# Side-chain substitutions in a minibinder against a Tox-REase-7 domain-containing protein

A helix-borne phenylalanine marks the site considered here on the Tox-REase-7 domain-containing protein from Saprospirales. Together with nearby leucines it forms a nonpolar patch, bordered by lysines, asparagines and serines. The binder is a helical miniprotein of 63 residues. All structures and binding outcomes here are predicted, and none is measured.

Target sequence: MENGILTDAKDEVLVRKLIEQVVLPRGYQNVKANTEGYDTPSKLSRPNEEGAFIPDATGVLNGKKSYFELAQKTDDLQEVITKWKLLSNLASFKNGKLFLVVPHGNLAFTNRILNNYPIQAEVVKM

Starting binder sequence: VASKRTRQRLWRFLRGVLREAKDFGQNHSGEDEEDEAKLEALLFFVVALQSFLNEQDRRARAQ

This is the structural model for those sequences.
């Protein structure tokens, strides 16, 4: 499998919607995204494991790098929890934020994770 | 399950590491590949320790 999130045409639409409705309107520059037409965000390589985590999008505002993730239901809960923990801490090191961008029908899933794990993030409904 | 004293000391250590990592990231904002490699290594260490301590605290409450 490609490094990053498995996508289909529907996921591509949501990533583009995330960029157009959340990232760009907030004034972020140097936008990268894990979708066609954008430079791919820097990956996080797991020590002693194959594969990597690629953020759905990143952007820079006032020299601060923020990370944007589509918050969608998945069977791979542990991978999602690990990815969000990593991105939350990385955003903090860069003095930016982790944004969890939530499509319709995914808010309860997102809140369940945030209530059970200490992950700093800003939730944005899409 | 680690003792309460040990868990508290490890949480205090982790908070100190996070504070230093944030200071490093603010002062070396992402232009040097060597600095990025250091941040990535620190990132995985921090997440591993956080996960361990959260699990230890969870197990201690279940007792």
């Amino acid at each position: 499998m490609e490094n990053g999130i498995l996508t289909d045409a529907k996921d591509e639409v949501l990533v583009r919607k995330l960029i157009e409705q959340v990232v760009l309107p907030r004034g972020y520059q140097n936008v990268k995204a894990n979708t066609e037409g954008y430079d791919t965000p820097s990956k996080l390589s797991r020590p002693n494991e194959e594969g990597a985590f690629i953020p759905d999008a990143t952007g820079v505002l006032n020299g601060k790098k923020s990370y944007f993730e589509l918050a969608q239901k998945t069977d791979d809960l542990q991978e999602v929890i690990t990815k969000w923990k990593l991105l939350s801490n990385l955003a903090s090191f860069k003095n930016g934020k982790l944004f969890l961008v939530v499509p319709h029908g995914n808010l309860a899933f997102t809140n369940r994770i945030l209530n059970n794990y200490p992950i700093q993030a800003e939730v944005v409904k899409m | 399950v680690a003792s309460k004293r040990t868990r508290q000391r490890l949480w205090r250590f982790l908070r100190g590491v996070l504070r230093e990592a944030k200071d490093f990231g603010q002062n070396h904002s992402g232009e040097d590949e060597e600095d990025e490699a250091k941040l990535e290594a620190l990132l995985f260490f921090v997440v591993a320790l956080q996960s361990f301590l959260n699990e230890q605290d969870r197990r201690a409450r279940a007792q």

In the starting model, binder L18 and A21 on helix 1 and L39 and L43 on helix 2 gather around the phenylalanine, target F93. Helix 2 also runs past the target loop at L44 to P47 and the target helix at K85 to L90. Each variant is made from, and compared with, the best design so far, called the parent.

## The binder loop and the lysine rim

The first variant carries G30D, and its predicted affinity for the target improves. Binder G30, in the loop between the helices, has no stable contact with the target, whereas D30 forms salt bridges with target K65 and K94. A carboxylate within reach of these positive side chains probably tethers the loop to the edge of the site. G30D is carried forward.

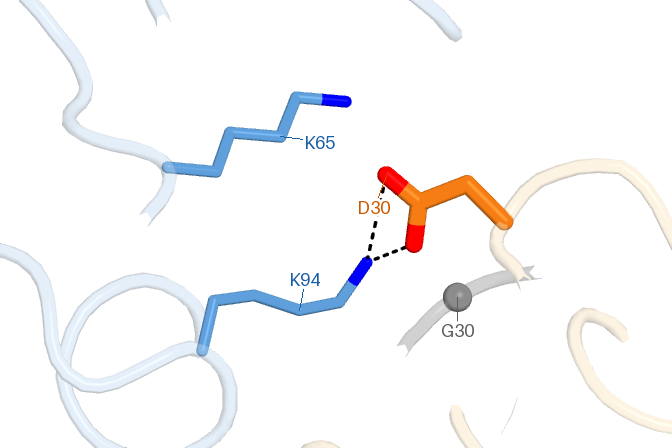
G30D with target K65 and K94, showing the old side chain in gray, the new one in orange and target residues in blue. These views use one predicted model apiece and draw its polar contacts as dashes; a bond that most other predictions lack is treated as absent in the text.

## The nonpolar patch and its flanks

L43F renders the binder far less sticky toward the target in the model. From the middle of helix 2, binder L43 nestles among target L44, L86, N89, L90 and F93. With phenylalanine there, no reliable complex is predicted. Both side chains are hydrophobic, so the likely difficulty is the size and rigidity of the ring. The parent stands.

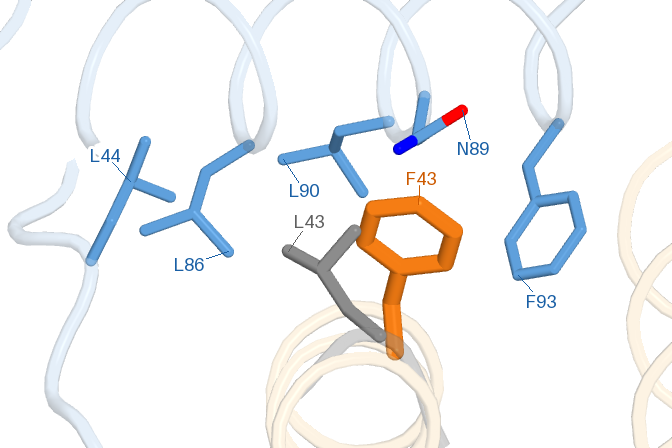
L43F with target L44, L86, N89, L90 and F93.

Relative to the parent, L43K greatly weakens the predicted association. The leucine's packing gives way to a model in which the binder cannot be placed with confidence. Lysine would bring a charge into mostly nonpolar surroundings, with no acidic partner among the target residues that leucine touches, which plausibly explains the loss. Leucine is retained.

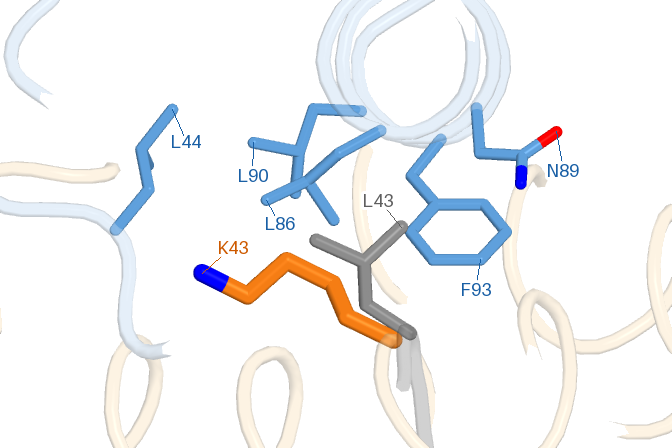
L43K with target L44, L86, N89, L90 and F93.

Under D30E and L43R together, the interface is expected to become much weaker. In the parent, binder D30 pairs with the target lysines and L43 fills the nonpolar patch; the variant has no dependable docking geometry. Glutamate preserves the loop's charge, so arginine is the likelier cause by analogy with lysine, although neither substitution is isolated. Neither is kept.

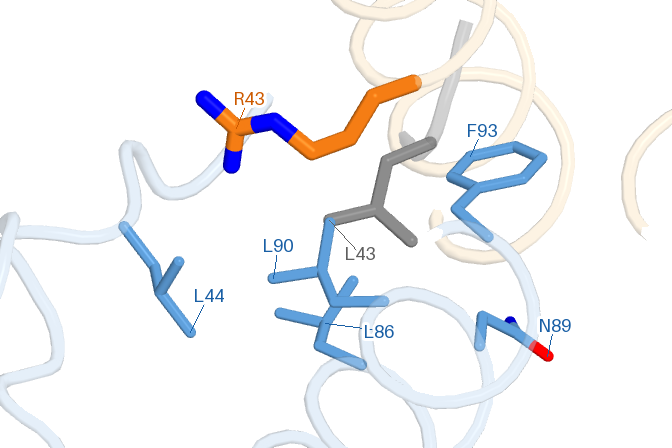
L43R with target L44, L86, N89, L90 and F93.

The next variant combines A21W and E40F, and computed affinity worsens sharply. Binder A21 rests against target F93, while E40 on helix 2 lies on target L44 and hydrogen-bonds to the backbone of S45. The new side chains cannot be assigned contacts because the complex is uncertain. Tryptophan may crowd F93, and a phenyl ring cannot make the hydrogen bond, so either could contribute. The parent is unchanged.

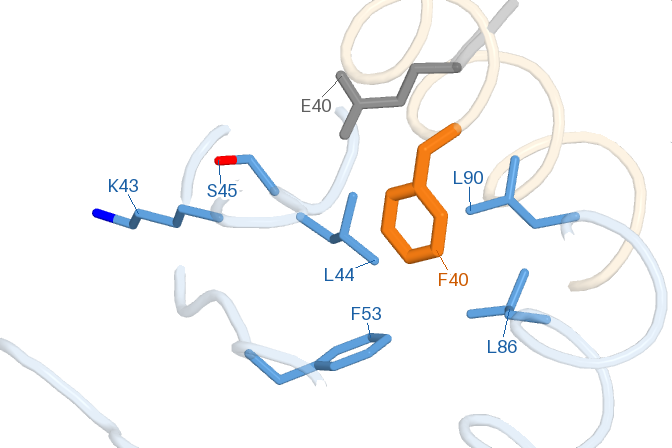
E40F with target K43, L44, S45, F53, L86 and L90.

E36Y with L43H is predicted to make the binder much less adherent. In the parent, E36 on helix 2 forms a salt bridge with target K94, and L43 sits among the target leucines. No trustworthy bound arrangement emerges for the variant. Tyrosine removes a complementary charge and histidine brings a polar ring to the nonpolar patch, but their shares of the loss are unknown. Both are set aside.

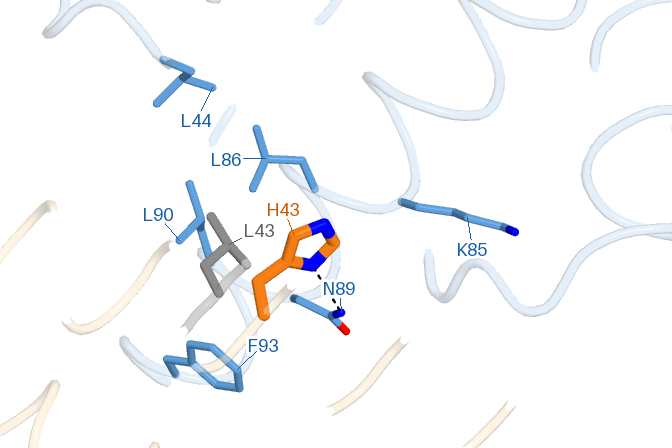
L43H with target L44, K85, L86, N89, L90 and F93.

Compared with the parent, Q26L with D30P greatly weakens the modelled association. Binder Q26 on helix 1 lies against target N95 and hydrogen-bonds to it, and D30 engages target K65 and K94. The variant's position on the target is unresolved. Neither new side chain can supply those polar interactions, and proline may also distort the loop. The pair is not retained.

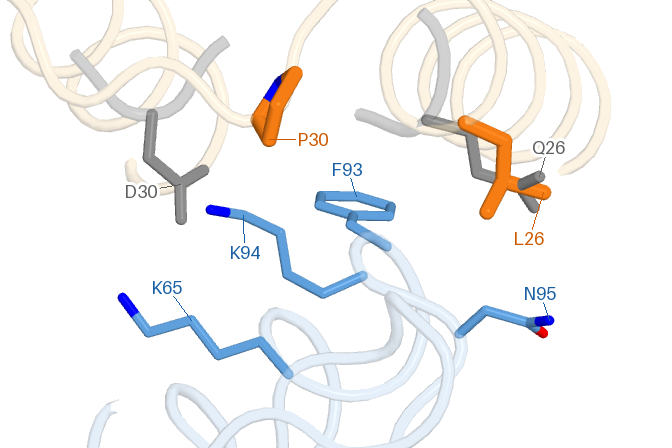
Q26L and D30P with target K65, F93, K94 and N95.

## The target loop and the helix beside it

Under E40Q, the interface is predicted to become stronger. Binder Q40 keeps the glutamate's packing against target L44 and its hydrogen bond to the S45 backbone, and adds one to the backbone of target K43. Binder F44 also gains contact with target L44. An amide can both donate and accept hydrogen bonds, which probably suits exposed backbone better than a carboxylate that only accepts. E40Q joins G30D in the parent.

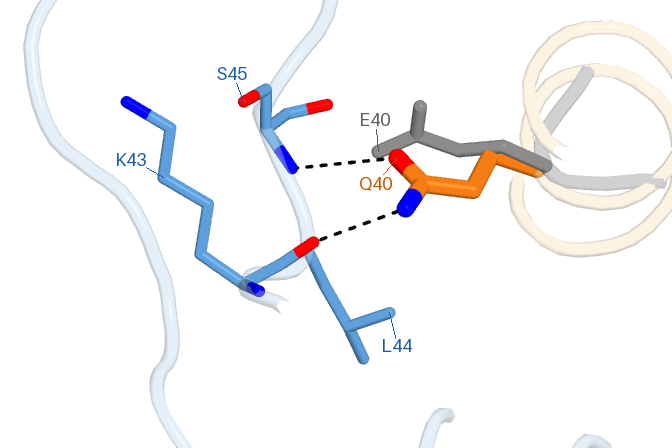
E40Q with target K43, L44 and S45.

With L43V and S51E, predicted affinity is roughly maintained. Binder V43 still touches target L86, N89, L90 and F93 but no longer reaches L44. Farther along helix 2, the hydrogen bond from S51 to target K85 is replaced by a salt bridge and packing from E51. A loss at one position may offset a gain at the other, or both may be nearly neutral. The parent stays as it is.

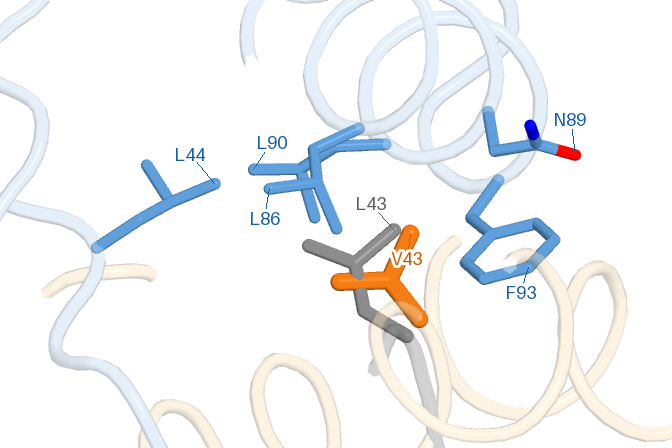
L43V with target L44, L86, N89, L90 and F93.

Q26E with Q50S leaves the binder less sticky in the prediction. Binder E26 preserves the hydrogen bond and packing with target N95, whereas S50 on helix 2 loses the glutamine's hydrogen bond to target N89. Binder K22 also trades contact with target F93 for a hydrogen bond to the S92 backbone. The cost could lie in the new charge or in the shorter side chain, and neither substitution is kept.

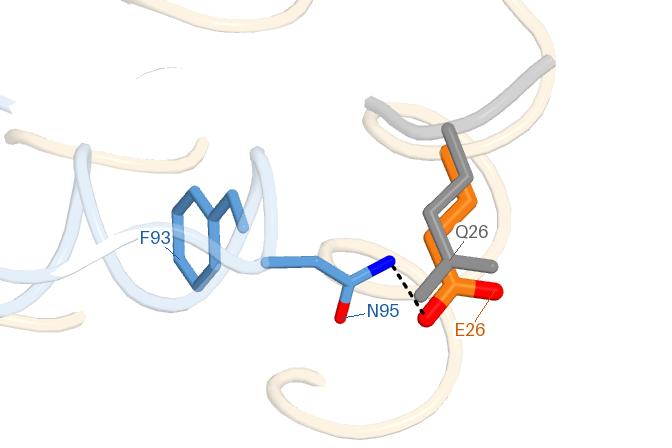
Q26E with target F93 and N95.

Relative to the parent, Q26Y weakens the computed association. Binder Q26 both touches and hydrogen-bonds to target N95, but tyrosine only grazes F93 and N95. The larger ring apparently gives up a well-matched pairing of amides without finding useful aromatic packing in exchange. Glutamine remains.

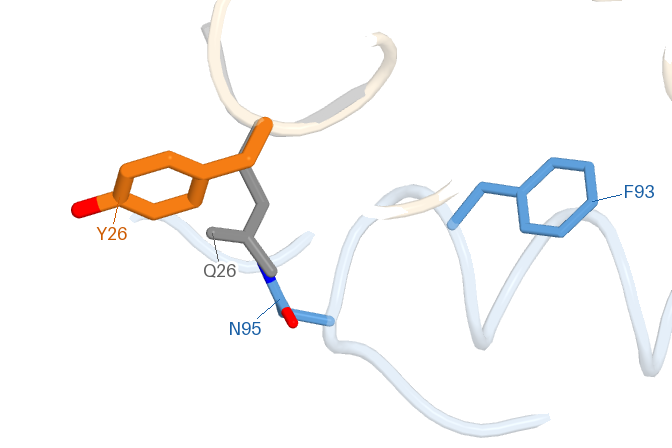
Q26Y with target F93 and N95.

Under D30Q and F44E, the interface is expected to be far weaker. Binder F44 on helix 2 spreads across target L44, S45, R46, P47 and L86, and D30 holds the lysine rim. The variant yields no credible complex. It both neutralizes the loop's carboxylate and replaces a broad nonpolar surface with a charge, and either change could be costly. Both are dropped.

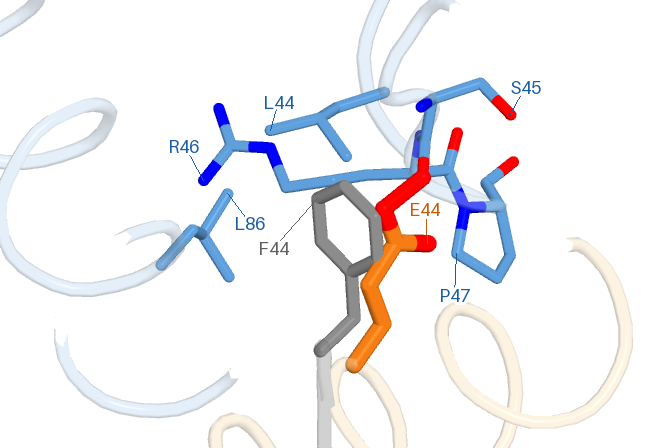
F44E with target L44, S45, R46, P47 and L86.

## The surface around target F93

The next variant carries L18I and G25A, and predicted affinity improves. Both positions lie on binder helix 1. G25 only brushes target F93 and K94, whereas A25 packs against F93; conversely, I18 keeps little of the leucine's contact with that ring. Binder K22 gains a hydrogen bond to target S92 and binder N54 gains contact with target P118, while packing is lost between binder Q26 and target N95 and between binder F44 and target L44. Alanine's methyl group and its preference for helices offer a plausible explanation, but the substitutions are not tested apart. Both enter the parent.

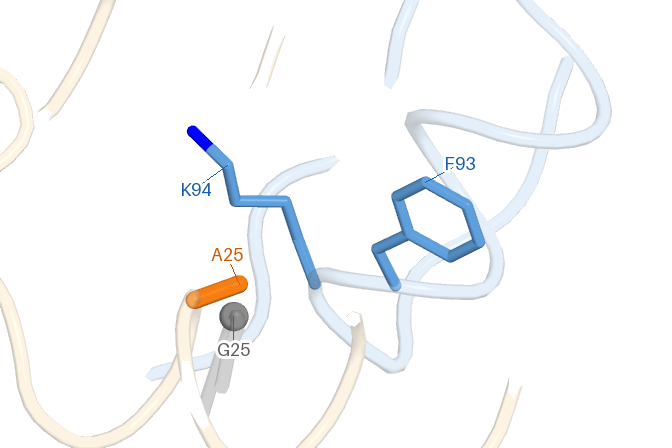
G25A with target F93 and K94.

K22M with Q50F renders the modelled binder far less adherent. On helix 1, K22 lies along target S92 and F93 and hydrogen-bonds to S92; methionine keeps only the F93 contact. Binder F50 touches target P118 instead of hydrogen-bonding to N89. Binder L43 also loses target L44, although binder E36 regains a salt bridge to target K94 that the parent now lacks. Lost hydrogen bonds and disturbed central packing may both matter. The parent is retained.

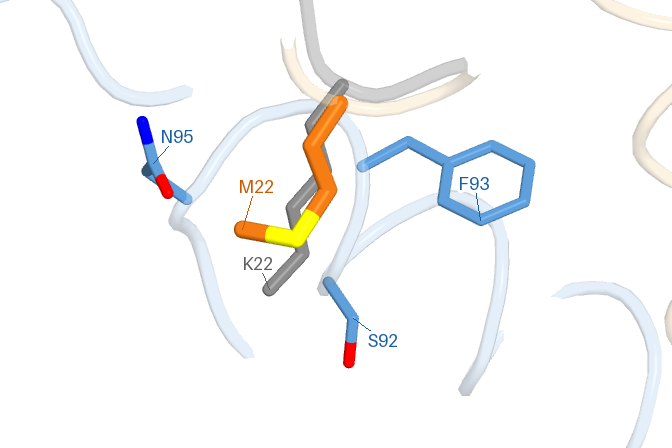
K22M with target S92, F93 and N95.

Relative to the current parent, L43F again greatly weakens the predicted association. This time the complex is interpretable, and binder F43 touches the same target residues as leucine. On helix 1, however, K22 loses its contacts with target S92, and A25 leaves target F93. New contacts from binder D30 to target K65, and from binder E36 to target S42 and K94, do not compensate. The ring seems to fit only at the expense of nearby packing, and leucine stays.

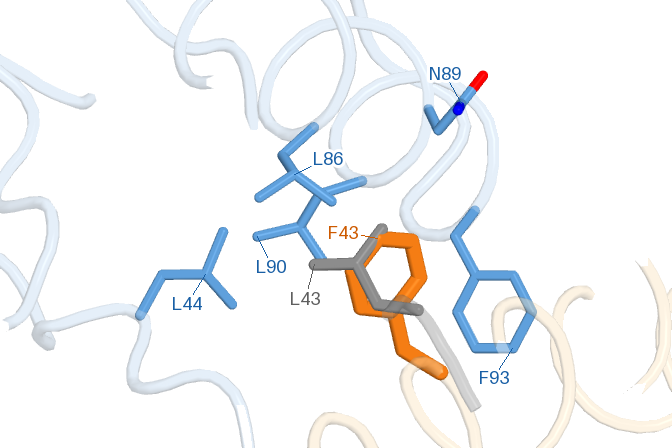
L43F with target L44, L86, N89, L90 and F93.

Under Q50S alone, the interface is computed to be neither appreciably stronger nor weaker. Serine gives up the hydrogen bond to target N89, and binder N54 leaves target P118, while binder E36 pairs with target K94. The N89 bond therefore appears dispensable. This points toward Q26E in the earlier loss with Q26E and Q50S, though the parents differ. Q50S is not adopted.

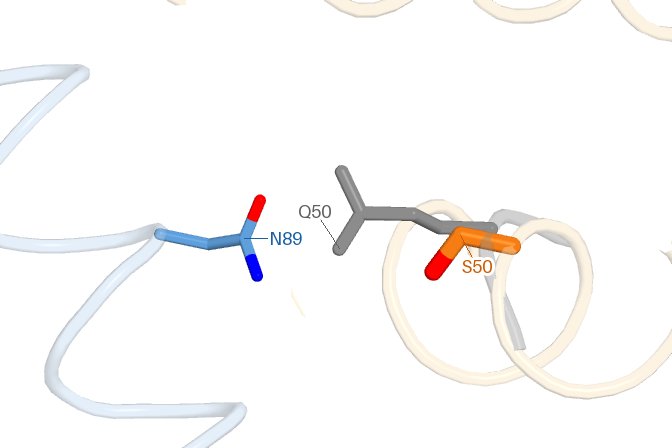
Q50S with target N89.

With K22W and Q26S, predicted affinity falls steeply. In the parent, binder K22 engages target S92 and F93, and Q26 hydrogen-bonds to target N95. The variant cannot be docked with any certainty. Tryptophan may be too bulky for the lysine's place and serine too short to reach N95, but these effects cannot be separated. Neither substitution is carried forward.

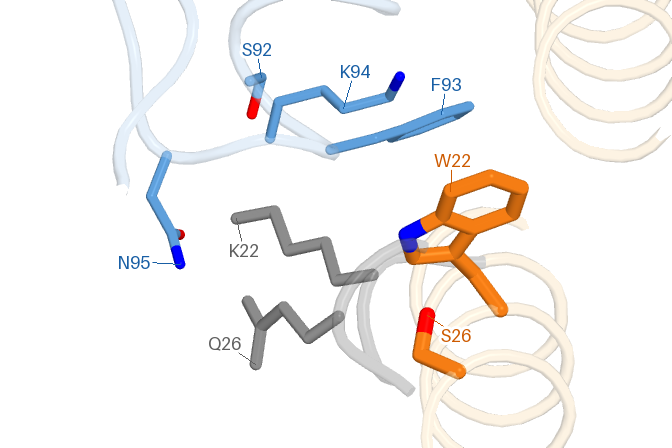
K22W and Q26S, laid onto the parent's pose, with target S92, F93, K94 and N95.

L43V alone is predicted to make the binder less sticky. Valine again loses target L44 while keeping the leucine's other neighbors. Hydrogen bonds from binder K22 to target S92 and from binder Q40 to the target S45 backbone disappear, as does contact between binder V47 and target N89. In return, binder E36 pairs with target K94 and binder L39 reaches target L90. Valine probably underfills the site, which suggests that S51E offset it earlier, albeit in another parent. Leucine is kept.

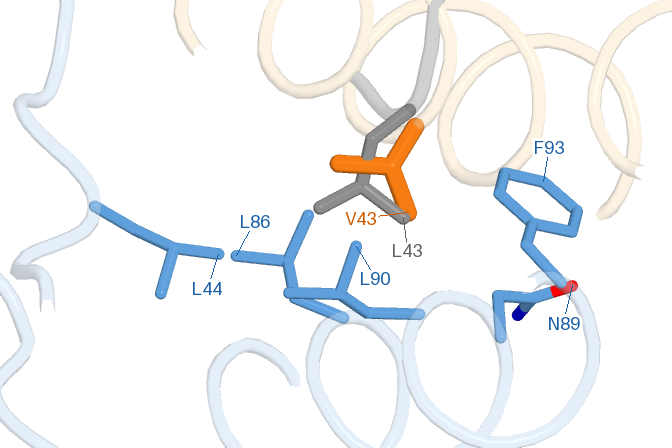
L43V with target L44, L86, N89, L90 and F93.

## The start of helix 2 and target K94

Relative to the parent, D35A with E36Q strengthens the predicted association. Binder position 35 has no persistent target contact as either aspartate or alanine. E36 only skims target K94 in this parent, whereas Q36 hydrogen-bonds to it, and binder F44 regains contact with target L44. Removing negative charges from this very acidic stretch may also ease repulsion within the binder. Neither substitution can be credited alone, and both are kept.

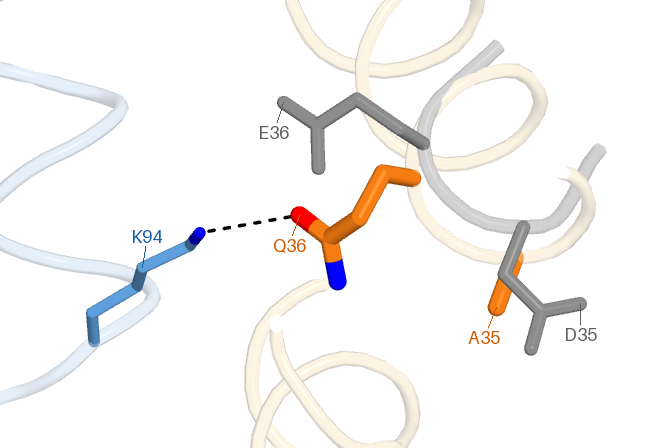
E36Q and D35A with target K94.

## The interface as a whole

This last variant is the best design overall. It carries L18I, G25A, G30D, D35A, E36Q and E40Q, has a confidently modelled interface, and is predicted to bind far better than the starting design.

Final binder sequence: VASKRTRQRLWRFLRGVIREAKDFAQNHSDEDEEAQAKLQALLFFVVALQSFLNEQDRRARAQ

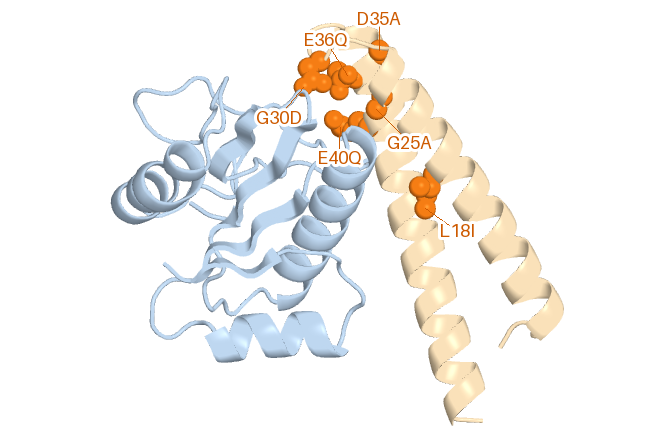
The final complex, with the target in pale blue, the binder in pale orange and side chains that differ from the start as orange spheres.

The predictions favor a closely fitted nonpolar center. Leucine at binder position 43 spans the patch from target L44 to F93, and binder A21, A25, L39 and V46 surround F93 with small or medium aliphatic side chains. Binder F44 extends the packing over the target loop, and V47 over the target helix.

At the border, the predictions favor polar side chains matched to their partners: aspartate at binder position 30 for target K65 and K94, glutamine at 40 for the backbone of target K43 and S45, and glutamine at 26 for target N95. Lysine at binder position 22 for target S92, and neutral residues at 35 and 36, are supported only by paired substitutions. Binder position 50 tolerates serine as well as glutamine.

The models disfavor a ring, a charge or a shorter side chain at binder position 43, and tyrosine at 26. With less certainty, because the substitutions come in pairs, they also argue against large aromatics at binder positions 21, 22, 40 and 50, a carboxylate at 26 or 44, and proline in place of the loop's aspartate.